Designing a nanobody against a DUF1795 domain-containing protein

The target, a DUF1795 domain-containing protein: MNKYLITLLISLASFSVWADNCEQRKLSFGELPFEQSDGLVVIIGPYQFNLPGAPIALVAFDGIMAAYPEKKYVSYQLIPNDSVAAALSQFTTKKLSSADLDRYLYGLYSVESLNEADQALVRAMRSDMQLDCRARLTSFTVGSGVQAIFQEATPTDPEHRILLFANDSTYLISVRGDKEMALNVLQTIALKQQ

The starting nanobody, numbered sequentially along its chain: QVQLQESGGGLVQAGGSLRLSCAVSGSISFILIMGWYRQAPGKQREFVASIDSGGITKYRDSVKGRFTISRDNAKNTVYLQMNSLKPEDTAVYYCNALIRQRGRPYIFTNYWGQGTQVTVSS

Computed backbone of the complex, before any changes:
Amino acid sequence: MNKYLITLLISLASFSVWADNCEQRKLSFGELPFEQSDGLVVIIGPYQFNLPGAPIALVAFDGIMAAYPEKKYVSYQLIPNDSVAAALSQFTTKKLSSADLDRYLYGLYSVESLNEADQALVRAMRSDMQLDCRARLTSFTVGSGVQAIFQEATPTDPEHRILLFANDSTYLISVRGDKEMALNVLQTIALKQQ
Amino acid sequence: QVQLQESGGGLVQAGGSLRLSCAVSGSISFILIMGWYRQAPGKQREFVASIDSGGITKYRDSVKGRFTISRDNAKNTVYLQMNSLKPEDTAVYYCNALIRQRGRPYIFTNYWGQGTQVTVSS
């Protein structure tokens, strides 16, 4: 229960002289004040947020995408990692909840705390997902004390991403647009009413 | 769409050998773990062996030394070489893989094949 309190964070350790020496980037921490907006309220799991402005379309597919002019969008979906955690726990690795695995993937827990085989798996997943030092990750606290991980877009991965961690699920909000658009969405996040 | 297809099952006498194969097809970006499970009639499905993307293997104790798992990443195929087979190895063997599909960078999904029967007679 108090694991995130002891944080750890920490950084460090790696070495390879190539691009795979892409090393521990520390997870940054910040605060964004909660700001309610006039945009449409979206409920996702135990959370809510506001869409910016008025979308020109809503598209349903493997989640929902709110489309805006100039090829901008906000999309949102559940990421169910239950089968990954269950598969990992069957092989002498730690029993990991889905939320714990995601915390290792996104840098809230130190990968170095895992045994060598589990470290290799998590690092392979992080590399495949571009969550290694290619990512810029910041943990923000927003409305209702909600902790969100913000992953900034890059030239090769043009979505900003906001990850919200529930007990057994991870929720993803993706924003294609400028960083301010993504931060404006992030500032509206809180626990849903009722 | 991702599909797993097992092959290589059959009937064999005790002491014999079989080699199972499982090919993964479809829109695949990365296969993190591939493995084999088995289920005998009236029993729960049980783990047999697995191999991760770095080649680290794990085995159920009762098959260590007799079974060998390997994978061919170029063919997205996992193999289970089963030697010194015993009647207690009789089961339907299921291939399993934990896979990220192309275009879905944050989702790993656990896929199963339909199974192949292995029968070991005394």

Every structure and outcome here is computed, and none rests on a binding measurement.

What happens when the binder takes S29W in CDR1 and R104K, P105I and F108R in CDR3? F108 packs against the target's V84 and M125, while the other three only graze the target.

Prediction: Binding is weaker than for the starting design, which is kept. The variant has no reliable modelled pose. Putting a charge where a ring meets hydrophobic residues is a plausible cause, though the other edits may contribute.

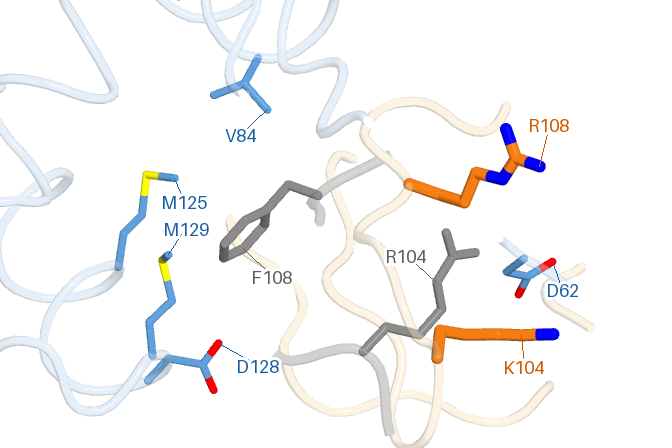
F108R and R104K overlaid on the earlier pose near target D62, V84 and M125, with old side chains gray, new ones orange and target residues blue. These views use one predicted model apiece and draw its polar contacts as dashes; only those that persist from model to model count as bonds in the text.

How does the binder fare with F30M and I33P in CDR1? F30 rests on the target's A124 and D128, and I33 brushes its L88 and L121.

Prediction: This variant underperforms the starting design in silico and cannot be placed with confidence. Proline may distort the loop, or the ring at position 30 may be missed.

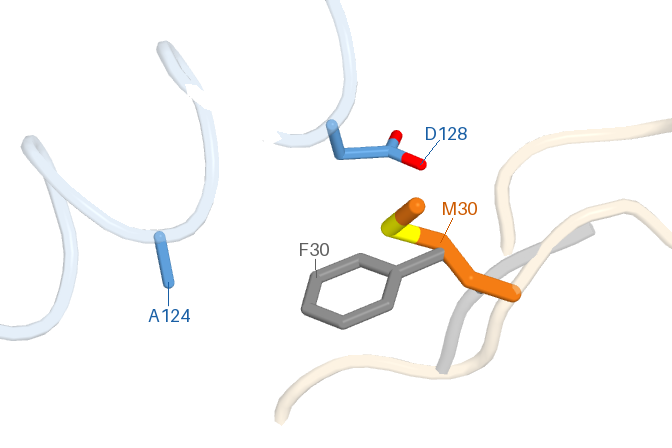
F30M overlaid on the earlier pose, beside target A124 and D128.

What about S53T and K58Q in the binder's CDR2? S53 lightly touches the target's A124, and K58 lies against its F91.

Prediction: Binding is much stronger, and both edits are carried forward. Q58 packs on the target's Q90, F91 and T92 and hydrogen-bonds to the backbone and side chain of T92. Since T53 still only grazes the target, the likelier source of the gain is glutamine's neutral amide, which can both donate and accept hydrogen bonds.

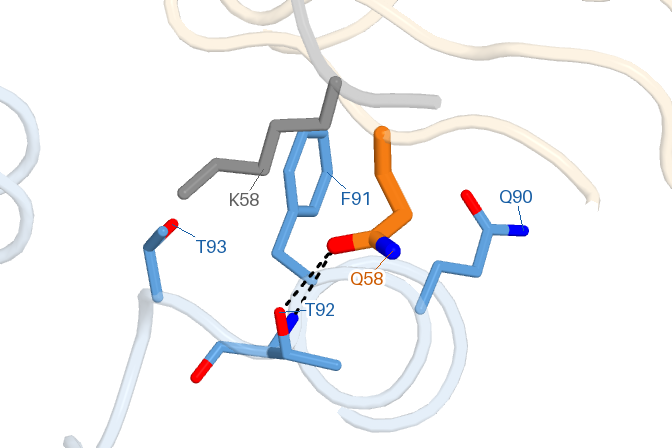
K58Q beside target Q90, F91, T92 and T93.

What follows from the binder edits Q58L, R104K, Y106W and N110T? Q58 bonds to the target's T92, R104 forms a salt bridge with its D62, and N110 grazes its S83. Y106 packs among target I79, M129, R161 and L172 and bonds to Q151.

Prediction: The variant is a poorer predicted binder than the best design so far. W106 still packs, but L58 cannot bond to the target's T92, and K104 and T110 make no lasting contact. The lost polar interactions probably add up.

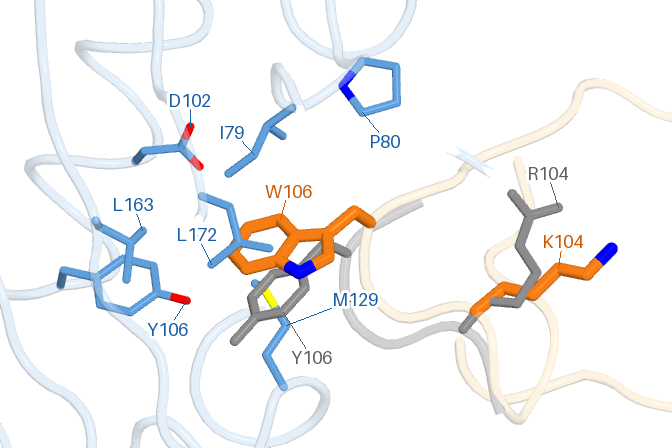
Y106W and R104K, with target residues including I79, M129 and L172.

What do S50A in CDR2 and R100G in CDR3 do? The binder's S50 hydrogen-bonds to the target's Q90, and R100 forms a salt bridge and a backbone hydrogen bond with its D128.

Prediction: Binding is improved, and both edits stay. A50 packs on the target's F91, and G100 makes no steady contact. Binder R104 leaves the target's D62 for M129 and R161. A methyl group may suit the aromatic neighbor, or glycine may let CDR3 settle differently.

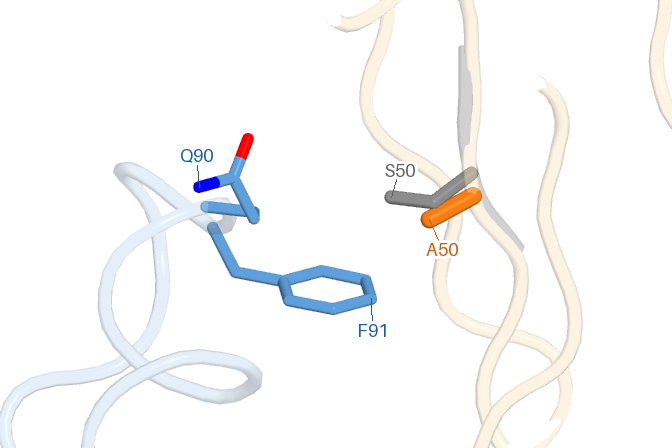
S50A beside target Q90 and F91.

How does the binder respond to T57L and Y106W? T57 skims the target's F91, and Y106 now packs on its M129 and bonds to its D128.

Prediction: Binding is essentially unchanged, and neither edit is kept. W106 packs on target I79, R161 and L172, while L57 remains peripheral. Contacts elsewhere are both gained and lost, and may cancel out.

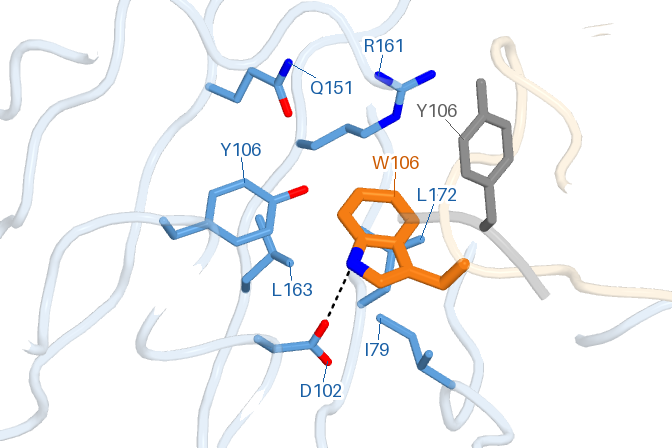
Y106W among target residues including I79, R161 and L172.

What comes of L32H in CDR1 with I51V, I56V and T57V in CDR2? Binder L32 packs on the target's L121 and M125, and I56 on its F91 and A117. I51 and T57 only brush that F91.

Prediction: This variant outperforms the best design so far in silico and replaces it. H32 lies against the target's M125 and M129. Binder F108 gains target L105 and M129, and the backbone of binder N110 bonds to target S83. The valines leave their positions' contacts as they were, so histidine may be what helps seat CDR3.

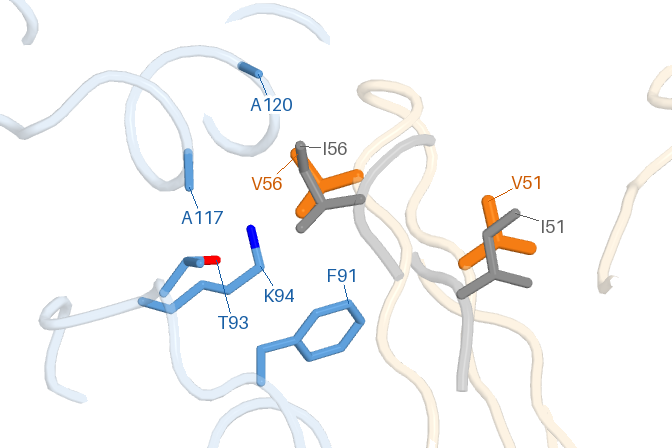
I56V and I51V near target F91, K94 and A117.

Where do D52V and Y106F lead? The binder's D52 forms a salt bridge with the target's K94 and packs on its L121, while Y106 rests on its R161 and L172.

Prediction: The variant is predicted to bind far worse. The pose shifts, V52 makes only glancing contacts, and binder Q58 loses its bonds to target T92. F106 still packs well, which points to the missing salt bridge as the larger problem.

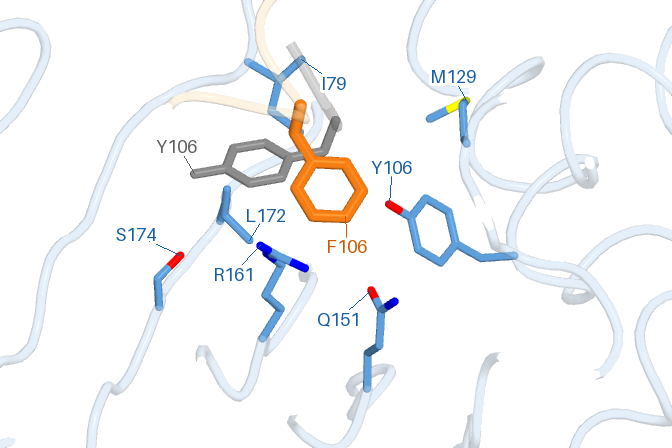
Y106F near the target's Y106, M129, R161 and L172.

What if the binder carries G54Q, V57A, Y106E and F108Y? G54 and V57 make only faint contact, and Y106 lies on target R161 and L172. F108 sits among target V84, L101, L105, M125 and M129.

Prediction: Binding is sharply reduced, and no dependable pose emerges. A carboxylate at 106 and a hydroxyl at 108 may both be costly to bury in these largely hydrophobic sites.

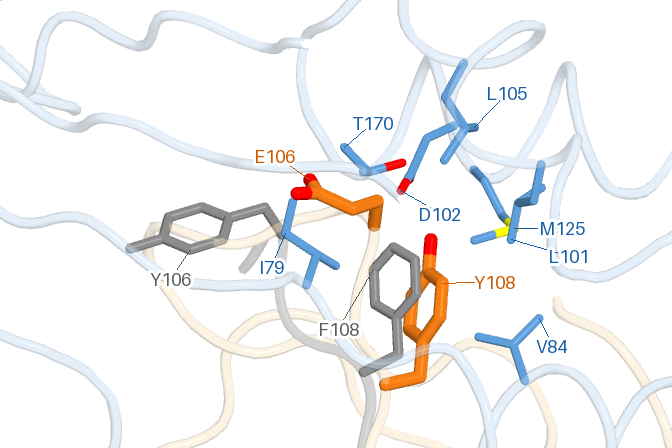
F108Y and Y106E overlaid on the earlier pose, near target I79, V84, L105 and M125.

What is the effect of H32L with Y106F? Binder H32 packs on the target's M125 and M129, and Y106 on its R161 and L172.

Prediction: Binding is weaker. L32 meets target V84 and M125, while F106 moves to the target's I79, Y106 and M129. The contacts that binder F108 and N110 gained when H32 arrived disappear. This fits a supporting role for histidine, though the lost tyrosine hydroxyl could also matter.

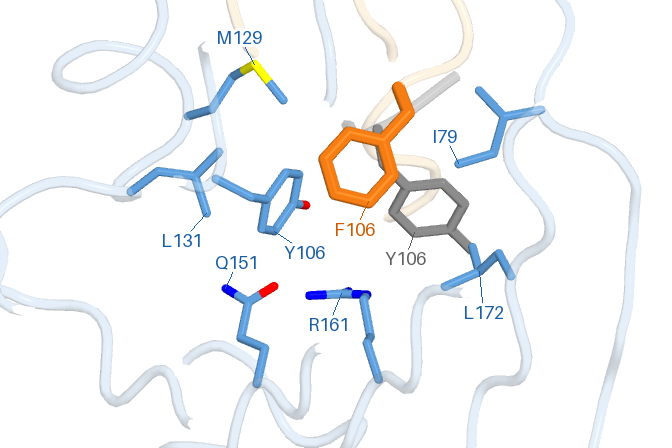
Y106F near the target's I79, Y106 and M129.

How do Y106S and F108D play out in CDR3? The binder's Y106 covers target R161 and L172, and F108 fills the hydrophobic patch around target V84 and M125.

Prediction: This is a much poorer predicted binder, with no trustworthy pose. Small polar side chains probably leave both sites unfilled, and aspartate adds a charge among nonpolar neighbors.

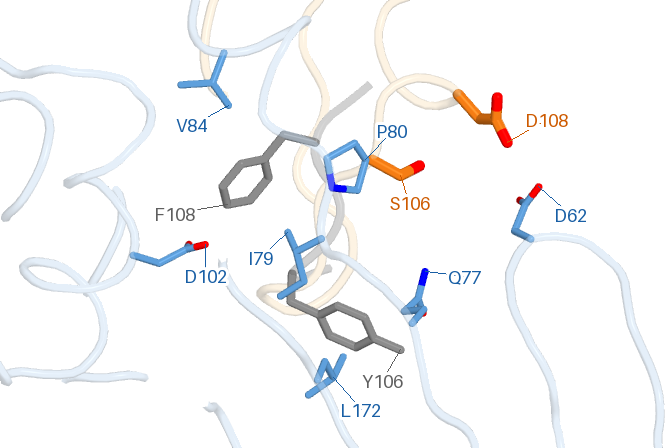
F108D and Y106S overlaid on the earlier pose, near target I79, V84 and L172.

What about Q58D together with R104L? Binder Q58 hydrogen-bonds to the target's T92, and R104 is again paired with its D62 in the best design so far.

Prediction: The variant badly underperforms in silico, and its placement is uncertain. Aspartate is shorter than glutamine and lacks its donor group, while leucine cannot form a salt bridge, so two polar anchors are probably lost together.

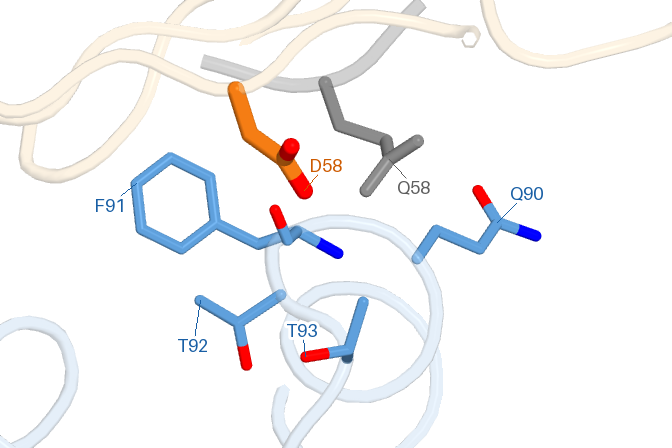
Q58D beside target Q90, F91, T92 and T93.

What happens with F30Y and A50I? The binder's F30 packs on the target's D128 and M129, and A50 on its F91.

Prediction: Binding is much weaker. The binder adopts a different pose, with I50 on target A120 and A124 and Y30 hardly reaching target D128. A branched side chain may be too bulky for the space beside the target's F91.

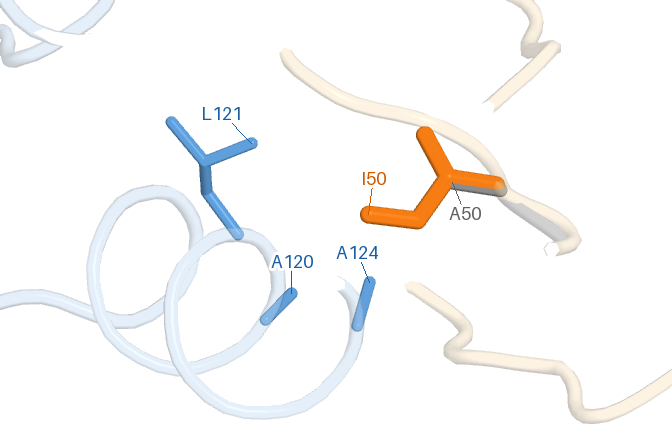
A50I near target A120, L121 and A124, with the old binder overlaid on the new pose.

How does CDR3 take Y106L and T109L? Binder Y106 lies on the target's R161 and L172, and T109 just reaches its S83.

Prediction: The variant is predicted to bind worse. L106 packs instead on the target's I79, D102 and Y106, and L109 stays marginal. Binder F108 loses target L105, and N110 loses its backbone bond to target S83. Replacing the ring with leucine may unsettle the rest of the loop.

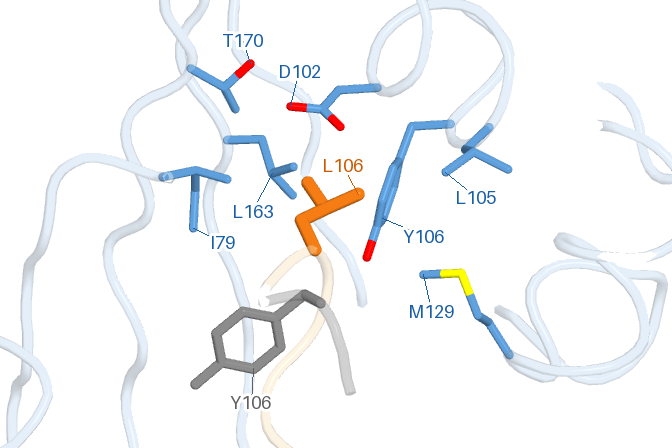
Y106L near the target's I79, D102 and Y106.

What results from D52I, Q58S, L98W and N110L in the binder? D52, Q58 and N110 make polar contacts with target K94, T92 and S83, respectively. L98 packs on target S83, V84 and A87.

Prediction: Binding is greatly reduced. The pose shifts and those polar contacts all vanish, while W98 keeps only the target's A87. I52 packs on target F91 and L121, but this apparently cannot offset the combined losses.

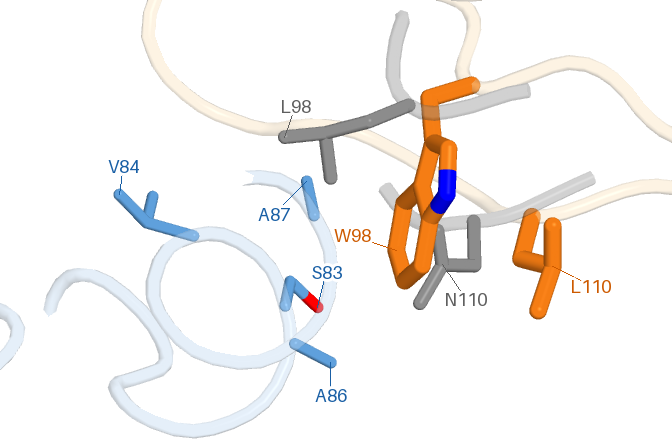
L98W and N110L beside target S83, V84, A86 and A87.

What do T53L and L98M bring? Binder T53 now packs on the target's A124 and M125 and hydrogen-bonds to its D128. L98 rests on target S83, V84 and A87.

Prediction: The variant falls far short of the best design so far in silico. L53 touches the same residues but cannot make the hydrogen bond, and M98 loses target S83. A nonpolar group against the target's D128 may be costly, though such modest contact changes do not fully explain so large a drop.

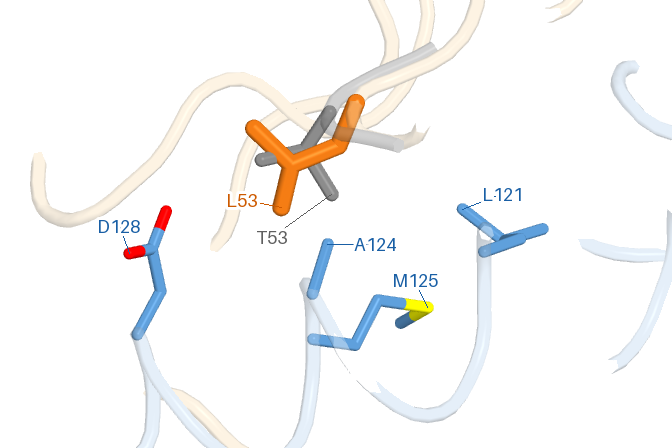
T53L beside target L121, A124, M125 and D128.

How does the binder fare with A50S, G54D, Q58N and I107Q? A50 packs on the target's F91, G54 skims the helix around its L121, Q58 bonds to its T92, and I107 packs on its I79 and P80.

Prediction: Binding is far weaker, with no convincing pose. Asparagine may be too short to reach the target's T92, and the other edits add polarity beside nonpolar surfaces. Serine at 50 was compatible with a pose earlier, so it is unlikely to be the sole cause.

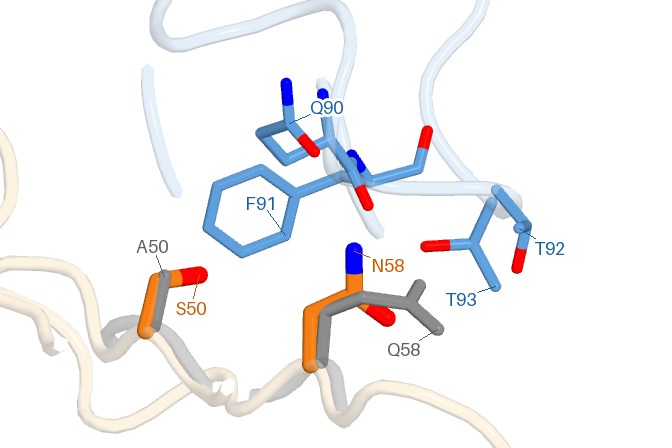
Q58N and A50S overlaid on the earlier pose, near target Q90, F91 and T92.

What follows from V56N and N110S? Binder V56 packs on the target's F91 and A117, and N110 packs on and hydrogen-bonds to its S83.

Prediction: The variant is predicted to bind much worse. N56 loses the target's F91, and S110 only grazes its S83 and A87. The links from binder D52 and Q58 to target K94 and T92 also break, suggesting that hydrophobic packing at 56 steadies its polar neighbors.

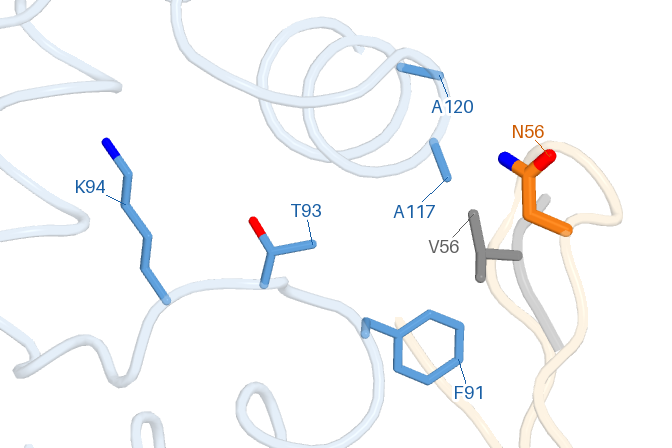
V56N near target F91, K94 and A117.

Which design is best overall? It is the one carrying L32H, S50A, I51V, S53T, I56V, T57V, K58Q and R100G. It is a far better predicted binder than the start, and its interface is modelled with confidence.

Its sequence: QVQLQESGGGLVQAGGSLRLSCAVSGSISFIHIMGWYRQAPGKQREFVAAVDTGGVVQYRDSVKGRFTISRDNAKNTVYLQMNSLKPEDTAVYYCNALIGQRGRPYIFTNYWGQGTQVTVSS

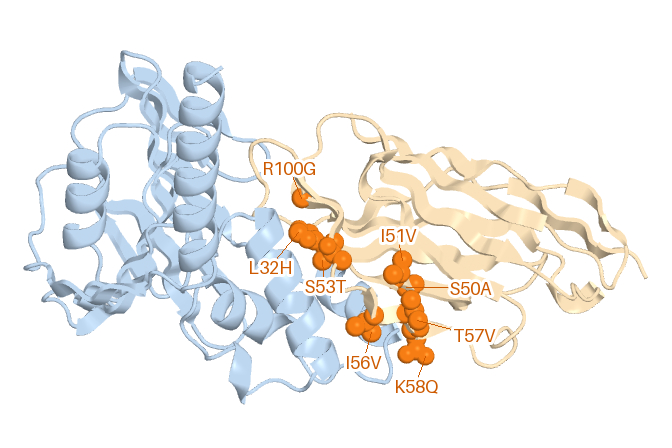
The final complex, with the target pale blue, the binder pale orange and side chains that differ from the start as orange spheres.

What does this target want from a binder? Every variant combines edits, so these preferences are inferred. The predictions favor phenylalanine at binder position 108, in the hydrophobic patch of target V84, L101, L105, M125 and M129, with histidine at 32 and phenylalanine at 30 nearby. They favor tyrosine at 106, where tryptophan can be tolerated, and aliphatic side chains at 98 and 107. Against the target's F91, they favor small nonpolar residues, namely alanine at 50 and valine at 56.

Around this packing, the predictions favor polar partners: binder Q58 for target T92, D52 for K94, T53 for D128, N110 for S83 and, less consistently, R104 for D62. They disfavor charged or polar groups at 108, small or acidic residues at 106, bulk at 50, shorter side chains at 58, and hydrophobic replacements for the polar anchors.